# Designing a nanobody against CbtA

A histidine on a helix, with hydrophobic side chains on one side and an exposed glutamate nearby, marks this site on CbtA, a cytoskeleton-binding toxin of Escherichia coli. The structures and all effects on binding come from a predictive model, not from measurements.

Target sequence: MKTLPVLPGQAASSRPSPVEIWQILLSRLLDQHYGLTLNDTPFADERVIEQHIEAGISLCDAVNFLVEKYALVRTDQPGFSACTRSQLINSIDILRARRATGLMTRDNYRTVNNITLGKYPEAK

Starting nanobody: DVQLVESGGGLVQAGGSLRLSCAASGFTSNTIAMYWGRQAPGKGREWVSGILIELGETYYASSVKGRFTISRDNAKNTLYLQMNNLKPEDTALYYCATRIRDPRNPDVIYLYWGQGTQVTVSS

This is the structural model for those sequences.
Amino acid sequence: MKTLPVLPGQAASSRPSPVEIWQILLSRLLDQHYGLTLNDTPFADERVIEQHIEAGISLCDAVNFLVEKYALVRTDQPGFSACTRSQLINSIDILRARRATGLMTRDNYRTVNNITLGKYPEAK
Amino acid sequence: DVQLVESGGGLVQAGGSLRLSCAASGFTSNTIAMYWGRQAPGKGREWVSGILIELGETYYASSVKGRFTISRDNAKNTLYLQMNNLKPEDTALYYCATRIRDPRNPDVIYLYWGQGTQVTVSS
């Protein structure tokens, strides 16, 4: 499944926007780890995503905010050991999501890394 | 111009507490976010905690979560960082920063930094 809205067949001339990168990765992370979609969260609204990016919030922190606020439980962990495990995601989960969505190529690695870490360039 | 002035730093023993303040003056009506960063001697800058103004959401680096609390007094346009259970690793120059949208060109976002206030935690 390489046909993402922003990536297939356009490696040099069509790069996903910061909002599109968040939409792709949030969708993957929420589904993979919590069984949710974007529409189950405030991130269904592109303006909310924009506000987080503009504020320099990392993608990991944005997901973990949802986990803590809504007491989300991971669906990808063993059942009996879940009571002592963190429900939060970490940097490894982010890297796996980037690989699964085609956001770990040599052409996009640094840009996606900066956007997901909240280091998006400021304008003056 | 926007000016950011930090205060409240000092020398404190491990396990102690400090409360930092950042007074913002000047053009602040389109503030997107305010945050604290820190820089230890000989190291790069580290993001510590932030608040999104419109949404009211607060965020923390994992190294400080549960020990530090960010807050803002809208009436005074002042940002605070309550630092509890301080560790020697928290020793750094602490600075505040703000991201402000240009009211005439909403695609332009300015980043302003203060000069910082020193926090030193003795073991």

Residues are numbered sequentially along each chain, not by an antibody scheme. The histidine is target H52, met by the binder's CDR2 loop, and the glutamate is target E54, met by CDR1 and CDR3. Mutations always refer to the binder.

## Candidate 1: A33V, E57W, T58E

In CDR1, A33 rests on target A55. In CDR2, E57 hydrogen-bonds to target H52 and lies against target F65, which T58 only grazes. The calculation strongly favors the combination, and all three mutations are carried forward.

V33 and E58 keep their predecessors' contacts, while W57 spreads over target P42, F43, V48, H52 and F65. Its broad ring probably suits this largely hydrophobic patch, though this candidate alone cannot assign credit.

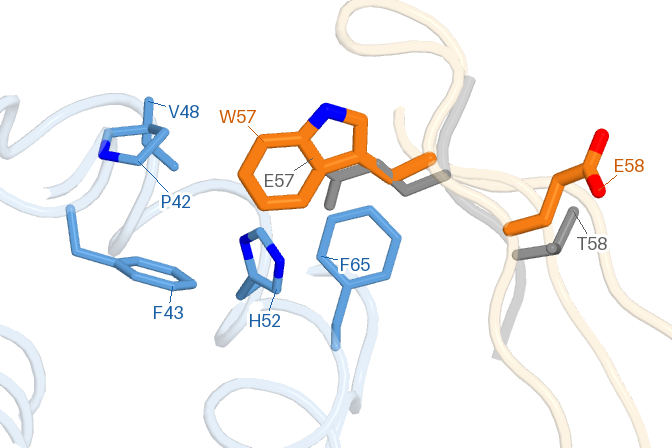
E57W and T58E beside target P42, F43, V48, H52 and F65, with old side chains gray, new ones orange and target residues blue. Dashes in these pictures mark polar contacts in a single prediction; the discussion ignores those that don't recur across predictions.

## Candidate 2: W57E

Binder W57, which covers the patch around target F43, returns to glutamate. The design ranks lower than the best design so far.

E57 regains the hydrogen bond to target H52 but leaves target P42, F43 and V48 uncovered. Burying that surface appears to be worth more than the polar contact.

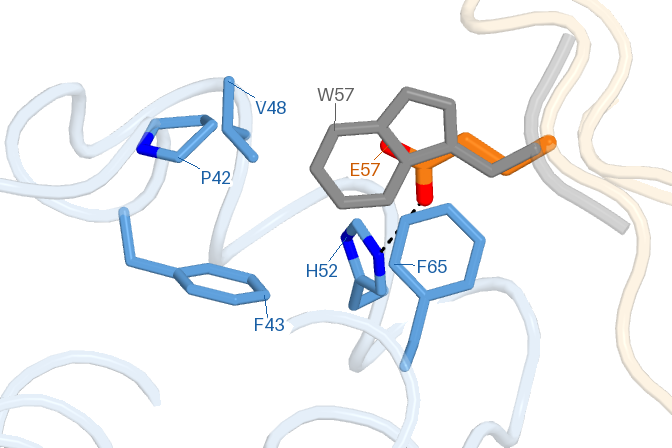
W57E with target P42, F43, V48, H52 and F65.

## Candidate 3: I109F

Phenylalanine replaces I109, a CDR3 residue lying against target E54. The result is a predicted loss.

F109 touches target E50 as well as E54, but binder I32 loses contact with target E54, and binder R99 with target A55. A rigid ring may disturb its neighbors while offering little to an acidic surface.

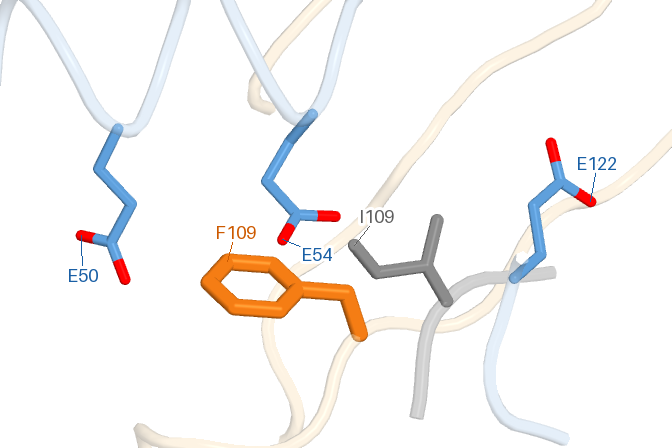
I109F near target E50, E54 and E122.

## Candidate 4: R101N

R101 in CDR3, which forms a salt bridge with target E54, becomes asparagine. The modelled interface deteriorates sharply.

N101 only brushes target E50, I53 and E54. The binder shifts, and its R99 loses a hydrogen bond to the target backbone. The long, positive arginine probably anchors this loop.

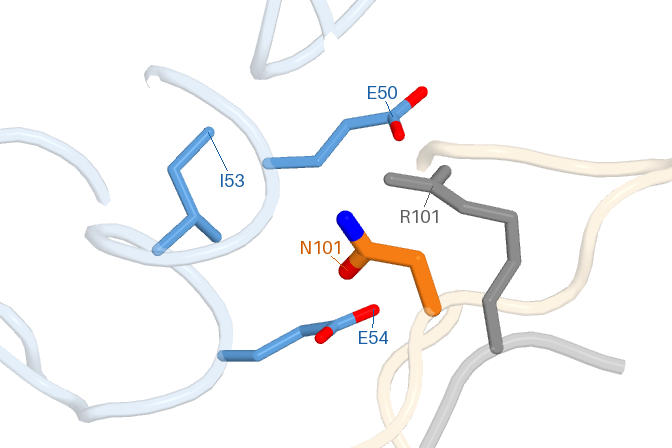
R101N near target E50, I53 and E54, with the old binder laid onto the new pose.

## Candidate 5: V33A, W57E, L111A

V33 touches target A55, W57 covers the hydrophobic patch, and L111 in CDR3 has no consistent partner. Together, the mutations rank far lower.

The binder changes position, with E57 now forming a salt bridge to target K69. A33 still meets target A55, and A111 skims target A123 and K124. Losing the tryptophan likely explains part of the decline.

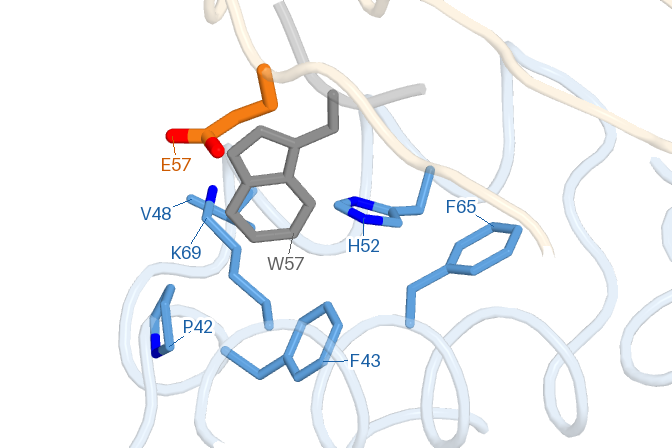
W57E among target P42, F43, V48, H52, F65 and K69.

## Candidate 6: V33A, W57E

V33, on target A55, and W57, on the hydrophobic patch, revert again, while L111 stays. This pair is expected to hurt.

A33 keeps its contact, and E57 returns to target H52 and F65. The loss is milder than in candidate 5, suggesting that L111A does additional harm there, although the leucine's contacts do not explain why.

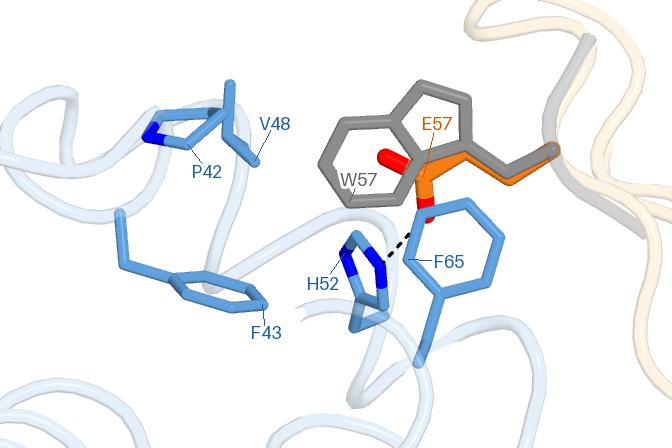
W57E facing target P42, F43, V48, H52 and F65.

## Candidate 7: R99F

R99 in CDR3 hydrogen-bonds to the backbone of target E54, rests on target A55 and forms a salt bridge with target E122. Phenylalanine here brings a large predicted loss.

F99 scarcely reaches target E54. With neither a charge nor a hydrogen-bond donor, its side chain presumably cannot replace the arginine's polar contacts.

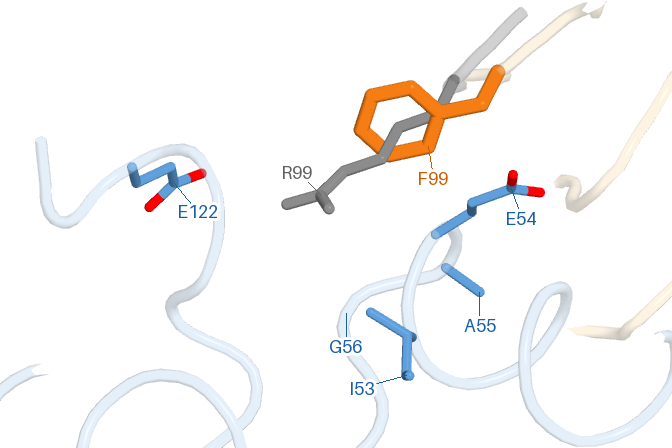
R99F with target I53, E54, A55, G56 and E122.

## Candidate 8: L55Q

L55 in CDR2, which leans on target V48, becomes glutamine. The design ranks slightly higher and becomes the best design so far.

Q55 hydrogen-bonds to target Q51. Binder E54 also gains a salt bridge with target R47, and binder I109 a backbone hydrogen bond with target K124. The gain may be small because the new polar contacts come at the cost of a hydrophobic one.

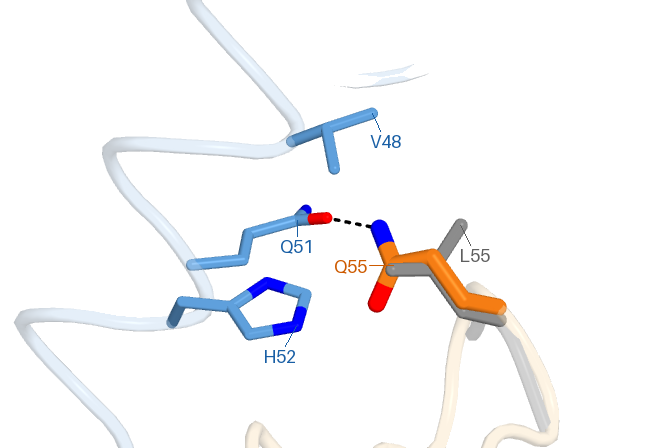
L55Q beside target V48, Q51 and H52.

## Candidate 9: Q55S, R101F

Q55 hydrogen-bonds to target Q51, and R101 pairs with target E54. Replacing both is strongly disfavored by the calculation.

The model cannot place the binder reliably, so no new contacts can be described. Removal of the arginine is a plausible cause given candidate 4, but the serine may contribute.

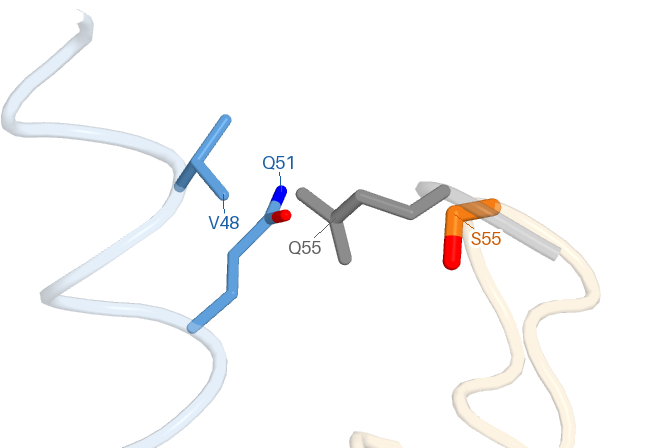
Q55S near target V48 and Q51.

## Candidate 10: I32N

Asparagine replaces I32, which sits in CDR1 against target E54 and A55. The modelled interface deteriorates.

N32 lies against target Q51 instead, and binder E54 loses its contacts with target R47 and Q51. A nonpolar side chain seems better suited to the surface around the methyl group of target A55.

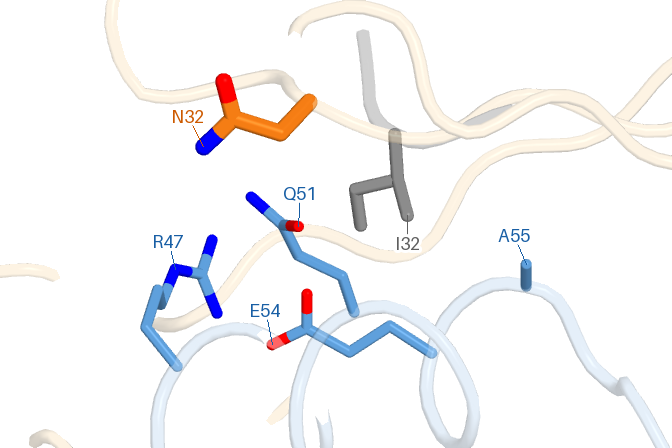
I32N with target R47, Q51, E54 and A55.

## Candidate 11: Y110S

Y110 in CDR3, which lies along target K124, shrinks to serine. The ranking is about the same, and the tyrosine is retained.

S110 makes only glancing contact with target A123, while binder R99 moves its hydrogen bond from the backbone of target E54 to that of P121. Either the ring contributes little or the rearrangement compensates.

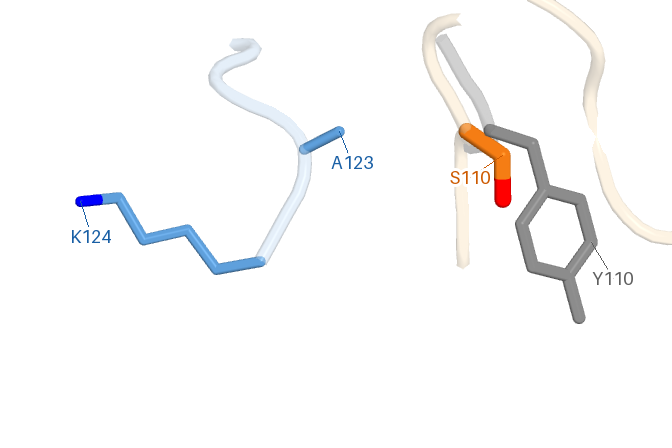
Y110S beside target A123 and K124.

## Candidate 12: I109K

I109 touches target E54 and A123, and its backbone hydrogen-bonds to that of target K124. Lysine leaves the prediction essentially unchanged and is not carried forward.

K109 forms a salt bridge with target E54, perhaps offset by contacts lost elsewhere, including that of binder I32 with target A55. This position seems to accept a flexible chain more readily than a ring.

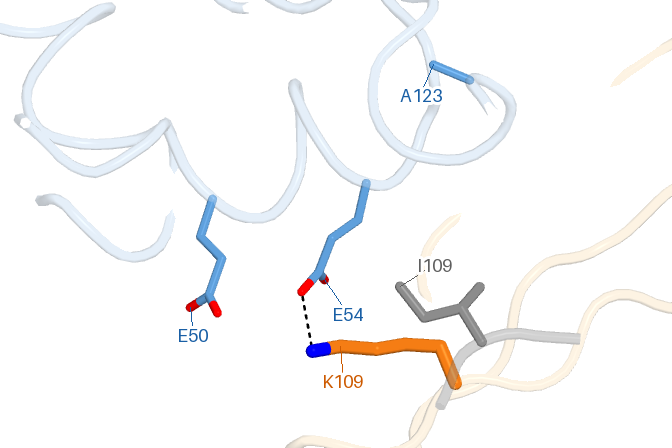
I109K near target E50, E54 and A123.

## Candidate 13: I32H, R99W, I109H

I32, R99 and I109 all contact target E54, and the first two also touch target A55. The calculation disfavors replacing them with these aromatic residues.

The binder settles differently. H32 meets target Q51, and H109 hydrogen-bonds to target E50 and E54. W99 lies against target P8, E54 and P121 and keeps the hydrogen bond to the E54 backbone. The rings may not fit the earlier arrangement, but their effects cannot be separated.

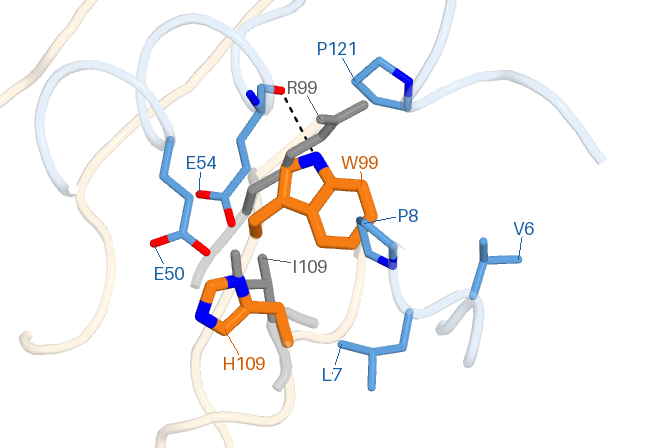
R99W and I109H near target P8, E50, E54 and P121, with the old binder laid onto the new pose.

## Candidate 14: L52T, L111N

L52 in CDR2 rests on target H52, while L111 just reaches target A123. The modelled interface improves, and both mutations are kept.

T52 preserves the histidine contact. N111 settles against target A123 and forms a backbone-to-backbone hydrogen bond with target K124. Closer pairing with the target's C-terminus could explain the gain, but neither mutation is tested alone.

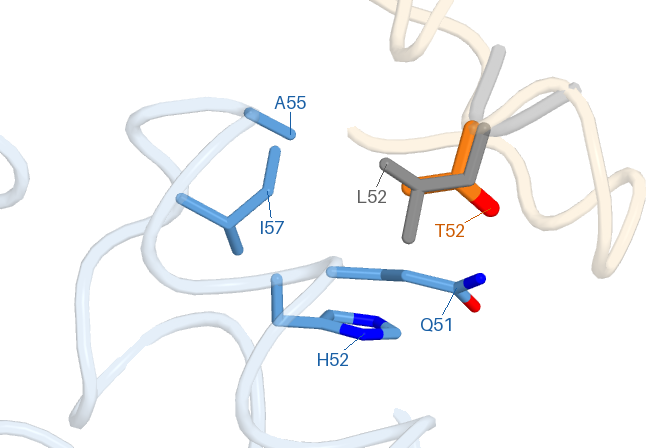
L52T with target Q51, H52, A55 and I57.

## Candidate 15: E58M, Y59I, Y110W

E58 grazes target F65, and Y110 lies along target K124. Y59 in CDR2 hydrogen-bonds to target H52 and nestles among target H52, I57, D61, A62 and F65. These mutations are expected to hurt considerably.

No dependable binding arrangement emerges. Loss of Y59 is the likeliest cause, since isoleucine has neither its ring nor its hydroxyl, but the other mutations cannot be excluded.

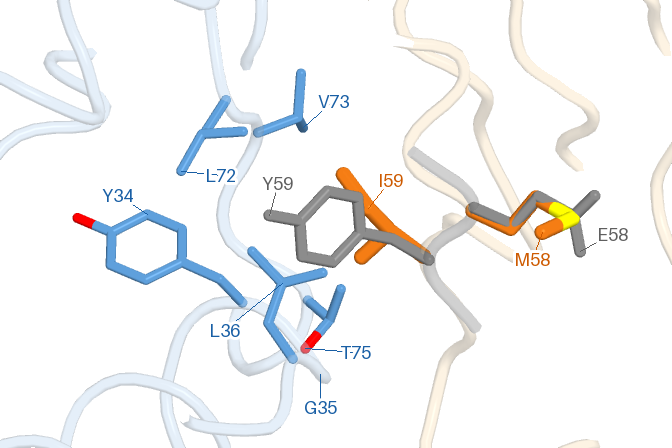
Y59I and E58M near target Y34, G35, L36, L72, V73 and T75, with the old binder laid onto the new pose.

## The resulting design

Candidate 14 is the best overall, carrying A33V, L52T, L55Q, E57W, T58E and L111N. It ranks far above the starting nanobody, and its interface is predicted with confidence.

Final sequence: DVQLVESGGGLVQAGGSLRLSCAASGFTSNTIVMYWGRQAPGKGREWVSGITIEQGWEYYASSVKGRFTISRDNAKNTLYLQMNNLKPEDTALYYCATRIRDPRNPDVIYNYWGQGTQVTVSS

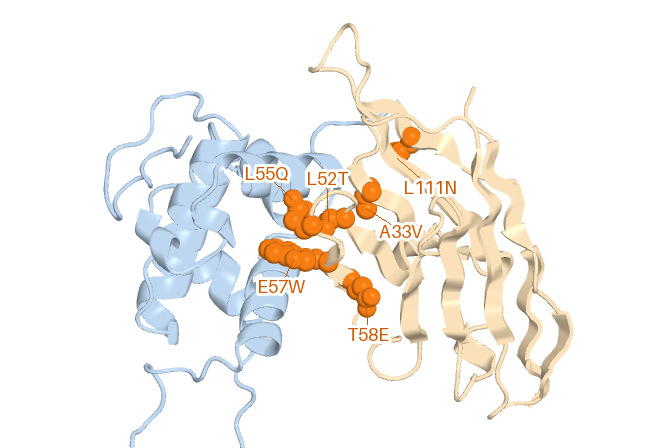
The whole final complex, with the target pale blue, the binder pale orange and side chains that differ from the start as orange spheres.

## What CbtA wants from a binder

In CDR2, the predictions favor tryptophan at binder position 57, covering target P42, F43, V48, H52 and F65. Tyrosine at binder position 59 probably supports it, though that evidence comes from combined mutations. Glutamine at 55 adds a slight predicted gain.

Around target E54, the calculation favors arginines at binder positions 99 and 101, for backbone hydrogen bonding and a salt bridge respectively, with nonpolar isoleucine at 32. Binder T52 and N111 are favored as a pair. There is more freedom at binder positions 109 and 110, which tolerate lysine and serine respectively.

The predictions argue against glutamate at binder position 57, asparagine at 32, phenylalanine at 109, and giving up either arginine. An added aromatic ring is expected to help on the hydrophobic patch, whereas every candidate that introduces one near target E54 ranks lower.